Scientist: The starting design is a nanobody against a bacterial DUF6894 domain-containing protein.

Target: MPIFFIHSRRGGEIVRDVEGQELPGLEAAQAAATATVRELLADEIKHAKGPTLEAMIIADENGKELMTVRAKDILPEPLK

Starting nanobody: QVQLQESGGGLVQAGESLRLSCAASGGTSSINSMGWFRQAPGKEREFVASINWNGGSPYAMDFVKGRFTISRDNSKNTLYLQMNSLKPEDTAVYYCAAARLSGIVLAEEGYNYWGQGTQVTVSS

The two are predicted to dock like this:
Amino acid sequence: MPIFFIHSRRGGEIVRDVEGQELPGLEAAQAAATATVRELLADEIKHAKGPTLEAMIIADENGKELMTVRAKDILPEPLK
Amino acid sequence: QVQLQESGGGLVQAGESLRLSCAASGGTSSINSMGWFRQAPGKEREFVASINWNGGSPYAMDFVKGRFTISRDNSKNTLYLQMNSLKPEDTAVYYCAAARLSGIVLAEEGYNYWGQGTQVTVSS
Repeated sequence: MPIFFIHSRRGGEIVRDVEGQELPGLEAAQAAATATVRELLADEIKHAKGPTLEAMIIADENGKELMTVRAKDILPEPLK
Repeated sequence: QVQLQESGGGLVQAGESLRLSCAASGGTSSINSMGWFRQAPGKEREFVASINWNGGSPYAMDFVKGRFTISRDNSKNTLYLQMNSLKPEDTAVYYCAAARLSGIVLAEEGYNYWGQGTQVTVSS
């Protein structure tokens, strides 16, 4: 199975995923990133800390950015 | 089954504007994002801009930012690329593409449907 790297961006800074994740394709990687965005945003509502999650960036093993899941595109309305 | 038809390409002088259109037909309910790619002579096809169906949030690459605007009509069946302040470097075949994935799909392999392309030529 291909390996995808799902990096995160907060406050303009990128936290890189150095381990990667074996997933059957880009659809699965997008679903994994979307689920993670939802989990992290829900946690931020509960704990209200630090710079919020801006996006997750899905890349291949060569570092090619394949897609971006933006947090603002996941939220149905502004929630804190 | 999904079919994409580009139009609006042509020859223009540097500094002029052009609007590309992409009409989508067939099983279009499966489309969650659409985008524009371009391929200049001797270069690989490159991502230009995309828009997703979640609120129509556009994204454009830095090399066209402020000059190109991606949009779609209320019916979601026609994608537009408004190209302003055109430069000779913008000369390329422009391709419309559609994806079942949502979000900002940068890579060609994330797109499921492609048009045949429309030529844009910008003379100096």

Numbering runs sequentially along each chain, with no antibody scheme. How does the binder sit?

Colleague: Mostly through CDR3. Binder I104, L106 and A107 pair backbone to backbone with a target strand at T68 and L66, and binder E109 forms a salt bridge with target K64. Binder L101 rests against L26, E27 and Q30 on a target helix, while binder S102 hydrogen-bonds to Q30. From CDR2, N52 and S57 hydrogen-bond to target D73. These structures and all effects on binding are a model's predictions, presumably reasonable guesses but not measurements.

Scientist: What does N52->S + L101->Y + G103->T do to the binder?

Colleague: It is expected to hurt badly, and the model cannot place the binder reliably. Serine may fall short of target D73, tyrosine may crowd the helix, and threonine adds bulk where glycine grazed target M67 and T68. Any of the three could be responsible.

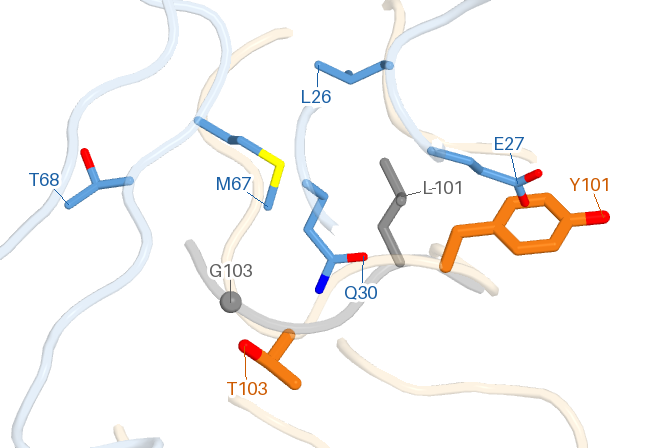
N52->S + L101->Y + G103->T laid onto the earlier pose, showing positions 101 and 103 near target L26, Q30 and M67, with old side chains gray, new ones orange and target residues blue. Each close-up shows one of several predicted models, with close polar atoms joined by dashes; the text goes by what most predictions agree on, which may be fewer bonds.

Scientist: And N54->Q, in CDR2?

Colleague: No real change is expected. Neither amide holds a steady contact with the target, so the extra methylene has little to act on. The starting design remains the current lead.

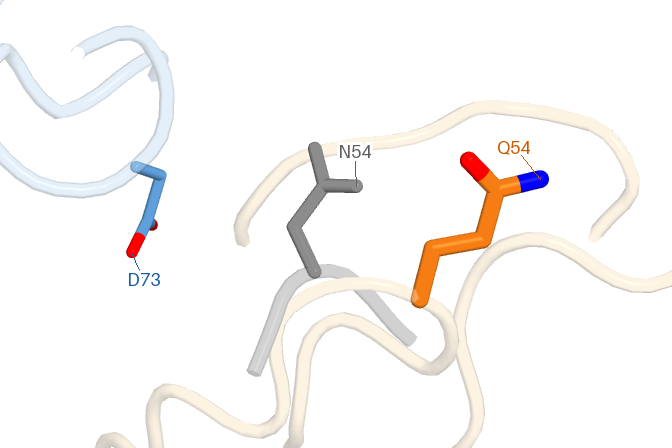
N54->Q, shown with target D73.

Scientist: How does L106->H fare?

Colleague: About the same in the predictions, so leucine stays. Histidine keeps the backbone bond to target L66 and trades packing on E65 for packing on L66 and M67, plus a hydrogen bond to T68. A new polar contact need not be a gain, perhaps because the group must shed water to make it.

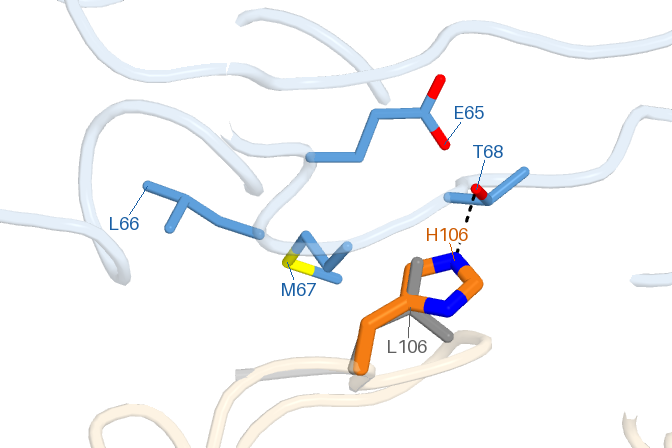
L106->H, with target E65, L66, M67 and T68.

Scientist: What about L101->G + I104->D?

Colleague: The pair is expected to hurt severely, leaving no dependable binding pose. Glycine removes the side chain that lay on the target helix, and aspartate puts a charge where isoleucine packed on target R70. An acid near arginine sounds attractive, but this step cannot judge it separately.

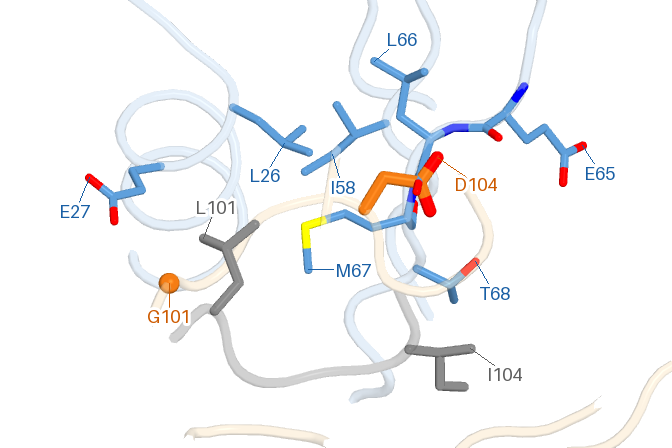
L101->G + I104->D laid onto the earlier pose, with target L26, E27, M67 and T68.

Scientist: Suppose the only substitution is L101->K.

Colleague: That too is expected to hurt greatly, and the pose becomes uncertain. Lysine could in principle pair with target E27, but the result suggests that the site needs leucine's branched, nonpolar end against L26 and the carbon parts of E27 and Q30.

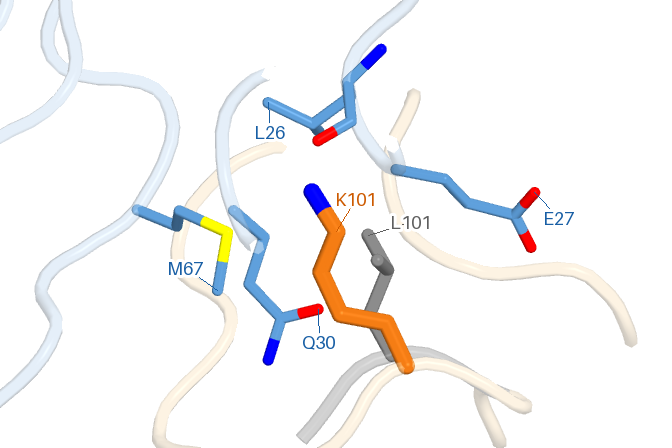
L101->K laid onto the earlier pose, with target L26, E27, Q30 and M67.

Scientist: Where does I104->V leave things?

Colleague: It is expected to help, and becomes the current lead. Valine keeps both the backbone bond to target T68 and the packing on R70, so the contacts don't explain the gain. Both residues are beta-branched and suit a strand, and the smaller may simply fit more easily.

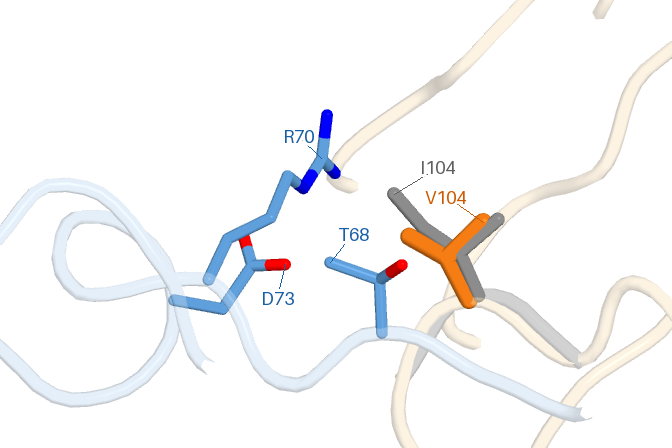
I104->V, with target T68, R70 and D73.

Scientist: On that lead, what does L101->S do?

Colleague: Expect it to hurt a great deal. The model again finds no convincing placement. Serine is too short and polar to replace leucine against target L26, E27 and Q30. Together with lysine, it points to binder L101 as a hydrophobic anchor.

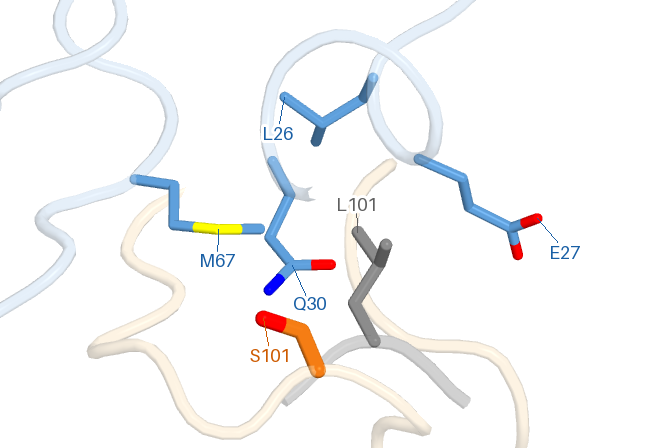
L101->S, with target L26, E27, Q30 and M67.

Scientist: How about S57->A + S102->L?

Colleague: These are expected to help, and both carry forward. Binder S57 was hydrogen-bonding to target R70 and D73, whereas alanine has just a backbone bond to R70. At 102, the backbone bond to target Q30 gives way to light touches on Q30, M67, V69, D73 and I74, and binder L101 gains packing on M67. Leucine may fill a partly nonpolar gap between helix and strand, though the credit belongs to the pair.

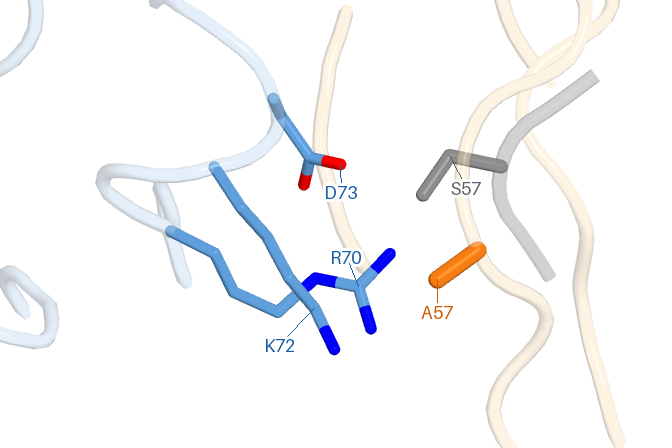
S57->A, with target R70, K72 and D73.

Scientist: What happens with L106->F?

Colleague: It is expected to help, giving a new lead. Phenylalanine retains the backbone bond to target L66 and the packing on E65, and extends over L66 and M67. Binder V105 now packs on M67 too. A broad nonpolar ring plausibly covers this strand better than leucine or the smaller, more polar histidine.

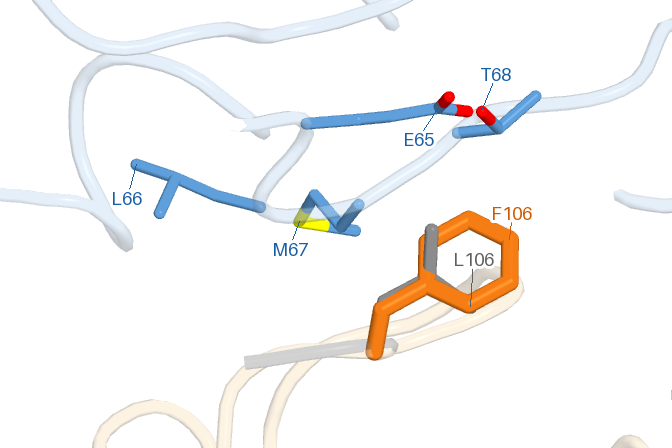
L106->F, with target E65, L66, M67 and T68.

Scientist: And its neighbor, A107->L?

Colleague: That one is expected to hurt sharply. Alanine packed on target L66 and paired with its backbone, while leucine only skims K64 and L66. The salt bridge from binder E109 to K64 also goes. Leucine's shape may push this end of CDR3 off the strand.

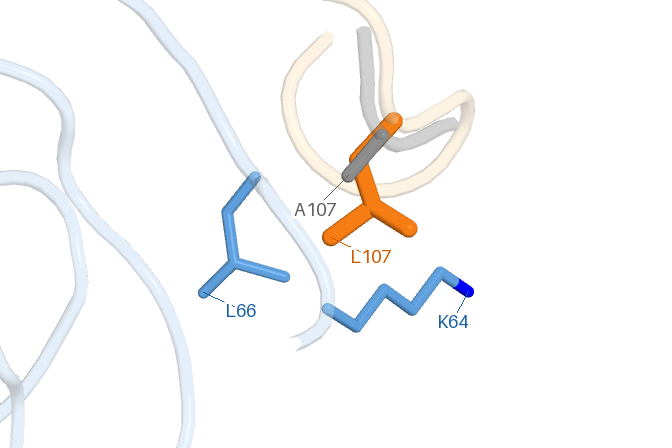
A107->L, with target K64 and L66.

Scientist: What comes of F106->I + G110->S?

Colleague: The predictions have it hurting heavily, with no trustworthy pose. Isoleucine removes the ring that covered target E65, L66 and M67. Binder G110 only brushed target L26, but glycine allows backbone turns that serine may resist. The two effects can't be separated.

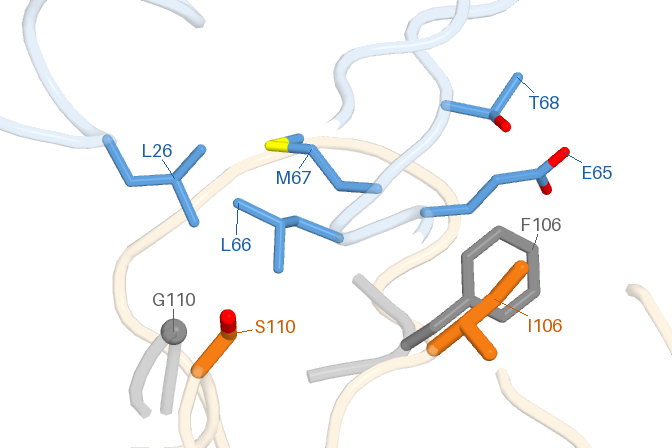
F106->I + G110->S, with target L26, E65, L66 and M67.

Scientist: Take G55->Y + A99->S + A107->I.

Colleague: The trio is expected to help, and all three join the current lead. In CDR2, glycine hardly reached target E77, while tyrosine packs on D73 and P76. Binder 99 has no steady target contact either way. Isoleucine at 107 packs on target L66, although the backbone bond there and the E109 salt bridge to K64 are lost. Aromatic rings often sit well on proline, so tyrosine may offset those losses, but its share isn't isolated.

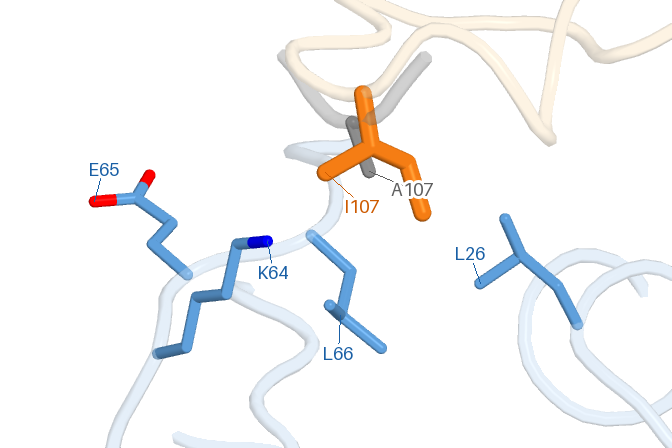
A107->I, with target L26, K64, E65 and L66.

Scientist: Then what does I107->F do?

Colleague: It is expected to hurt considerably. The ring still packs on target L66 and reaches L26 as well, but binder L102 loses its packing on target D73. My inference is that bulk here shifts the loop and costs fit elsewhere.

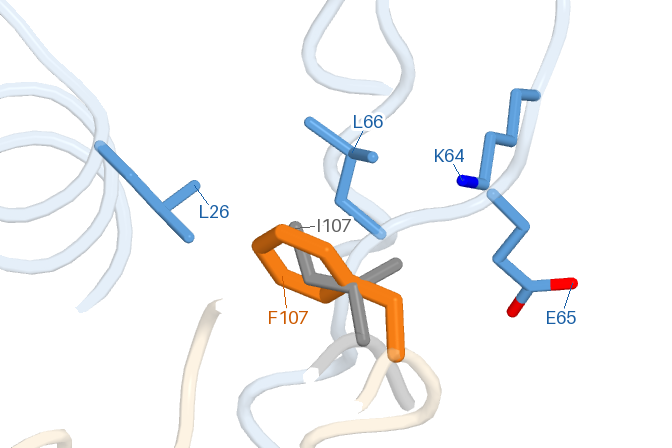
I107->F, with target L26, K64, E65 and L66.

Scientist: And V105->T?

Colleague: It is expected to hurt, though less drastically. Valine packed on target M67, whereas threonine makes only glancing contact with L26, L66 and M67. Binder Y55 picks up target I74, evidently without compensating. The two side chains have nearly the same shape, so the likely problem is a hydroxyl in nonpolar surroundings.

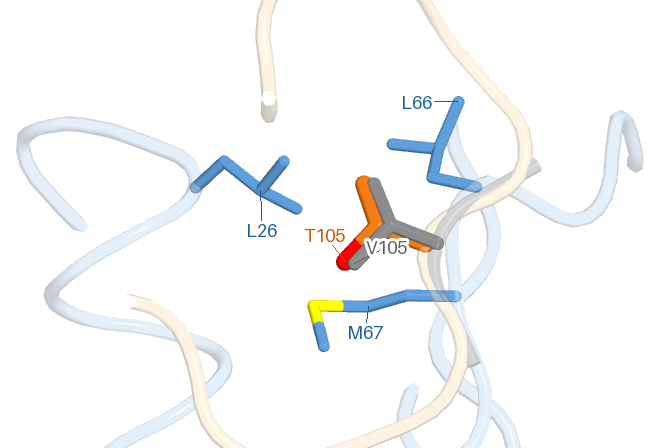
V105->T, with target L26, L66 and M67.

Scientist: How does L102->F + G103->P turn out?

Colleague: It should hurt badly, going by the model. In the current lead, L102 has a backbone bond to target Q30 and packs on D73. Phenylalanine lies on target A31 and T34 instead. Proline loses glycine's light contacts with the target strand and D73, and binder L101 leaves M67. The larger ring, the stiffer backbone or both may reposition the loop.

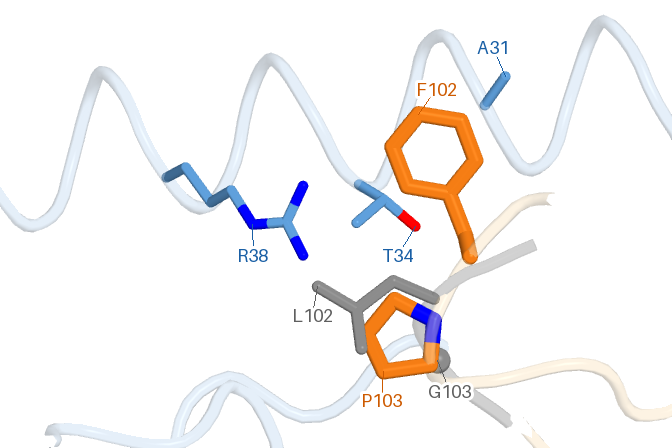
L102->F + G103->P, with the old binder laid onto the new pose beside target A31, T34 and R38.

Scientist: What about Y55->W + V105->Y?

Colleague: Together they are expected to hurt a lot. Tryptophan leaves target D73, packs on L75, P76 and E77, and hydrogen-bonds to the K72 backbone. Tyrosine at 105 packs on target L26 and M67, and binder V104 and F106 gain packing on T68. Yet binder L101 loses both L26 and M67. The tyrosine may be displacing that anchor, although tryptophan could contribute.

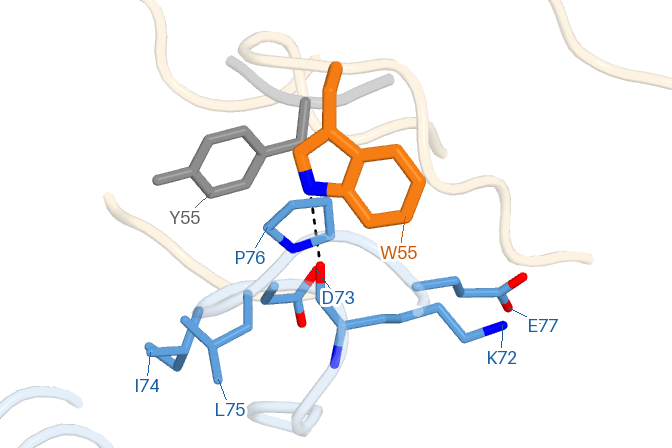
Y55->W, with target K72, D73, L75, P76 and E77.

Scientist: And Y55->Q + V105->L?

Colleague: This pairing is expected to hurt. Glutamine exchanges the ring's packing on target D73 and P76 for hydrogen bonds to the L75 backbone and to K80, which it also leans on. Leucine still packs on target M67, but binder L101 no longer does. Exposed hydrogen bonds may be a poor trade for ring packing, or leucine may crowd L101.

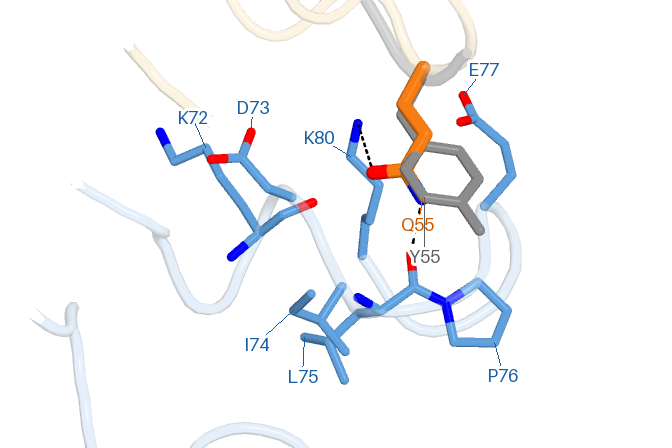
Y55->Q, with target D73, L75, P76 and K80.

Scientist: What does L102->Y + F106->Y + I107->F give?

Colleague: It is expected to hurt markedly. Tyrosine at 102 packs on target Q30, losing the backbone bond there and the contact with D73. Tyrosine at 106 keeps its backbone pairing and shifts its packing from target E65 toward T68, adding a hydrogen bond. F107 again spans target L26 and L66, and binder Y55 gains I74. Since I107->F alone was very unfavorable, neither tyrosine can be judged separately.

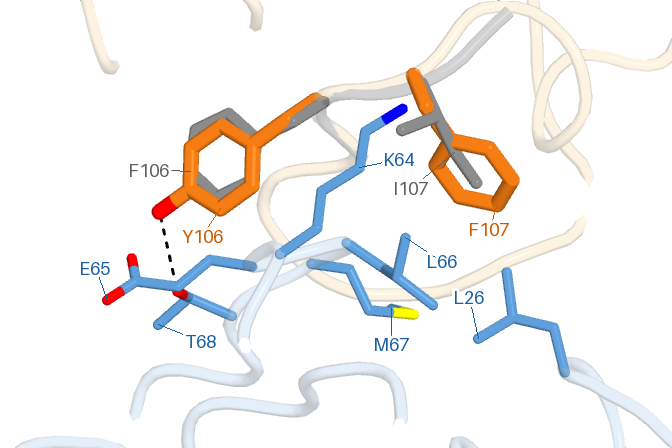
F106->Y + I107->F, with target L26, E65, L66, M67 and T68.

Scientist: Which design is best overall?

Colleague: The one carrying G55->Y + S57->A + A99->S + S102->L + I104->V + L106->F + A107->I. It is predicted to bind far better than the start, with a confidently modelled interface.

Final nanobody: QVQLQESGGGLVQAGESLRLSCAASGGTSSINSMGWFRQAPGKEREFVASINWNYGAPYAMDFVKGRFTISRDNSKNTLYLQMNSLKPEDTAVYYCAASRLLGVVFIEEGYNYWGQGTQVTVSS

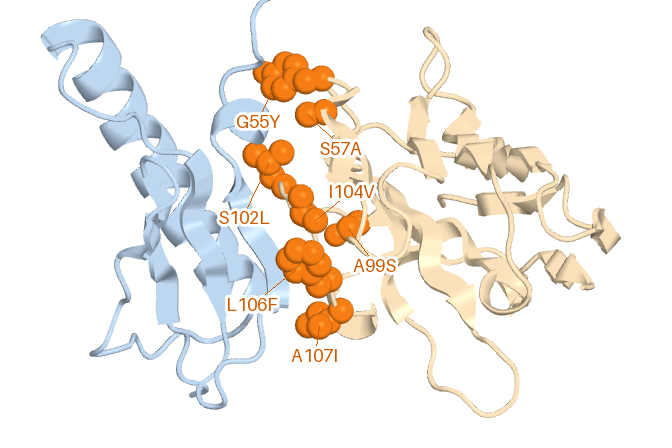
The whole final complex, with the target pale blue, the binder pale orange and side chains that differ from the start as orange spheres.

Scientist: So what does this target want from a binder?

Colleague: The predictions favor a largely nonpolar CDR3 that pairs with the target strand and leans on the nearby helix. Leucine at binder 101 anchors it against target L26, E27, Q30 and M67. Binder 104 and 106 supply the backbone bonds to target T68 and L66, with compact valine preferred at 104 and phenylalanine at 106. Valine at 105 suits target M67. Leucine at 102 and isoleucine at 107 fit as well, though each arrived with other substitutions.

In CDR2, the favored design has N52 hydrogen-bonding to target D73, the backbones of A57 and P58 bonding to R70, and tyrosine at 55 lying on D73 and P76.

The predictions argue against lysine or serine at binder 101, threonine at 105, and leucine or phenylalanine at 107. Combinations that enlarge 102 or 105 beyond these choices, or replace the glycines at 103 or 110, also fare poorly, with the blame less certain. Extra contacts seem to be worth little here when they pull L101 or L102 out of place.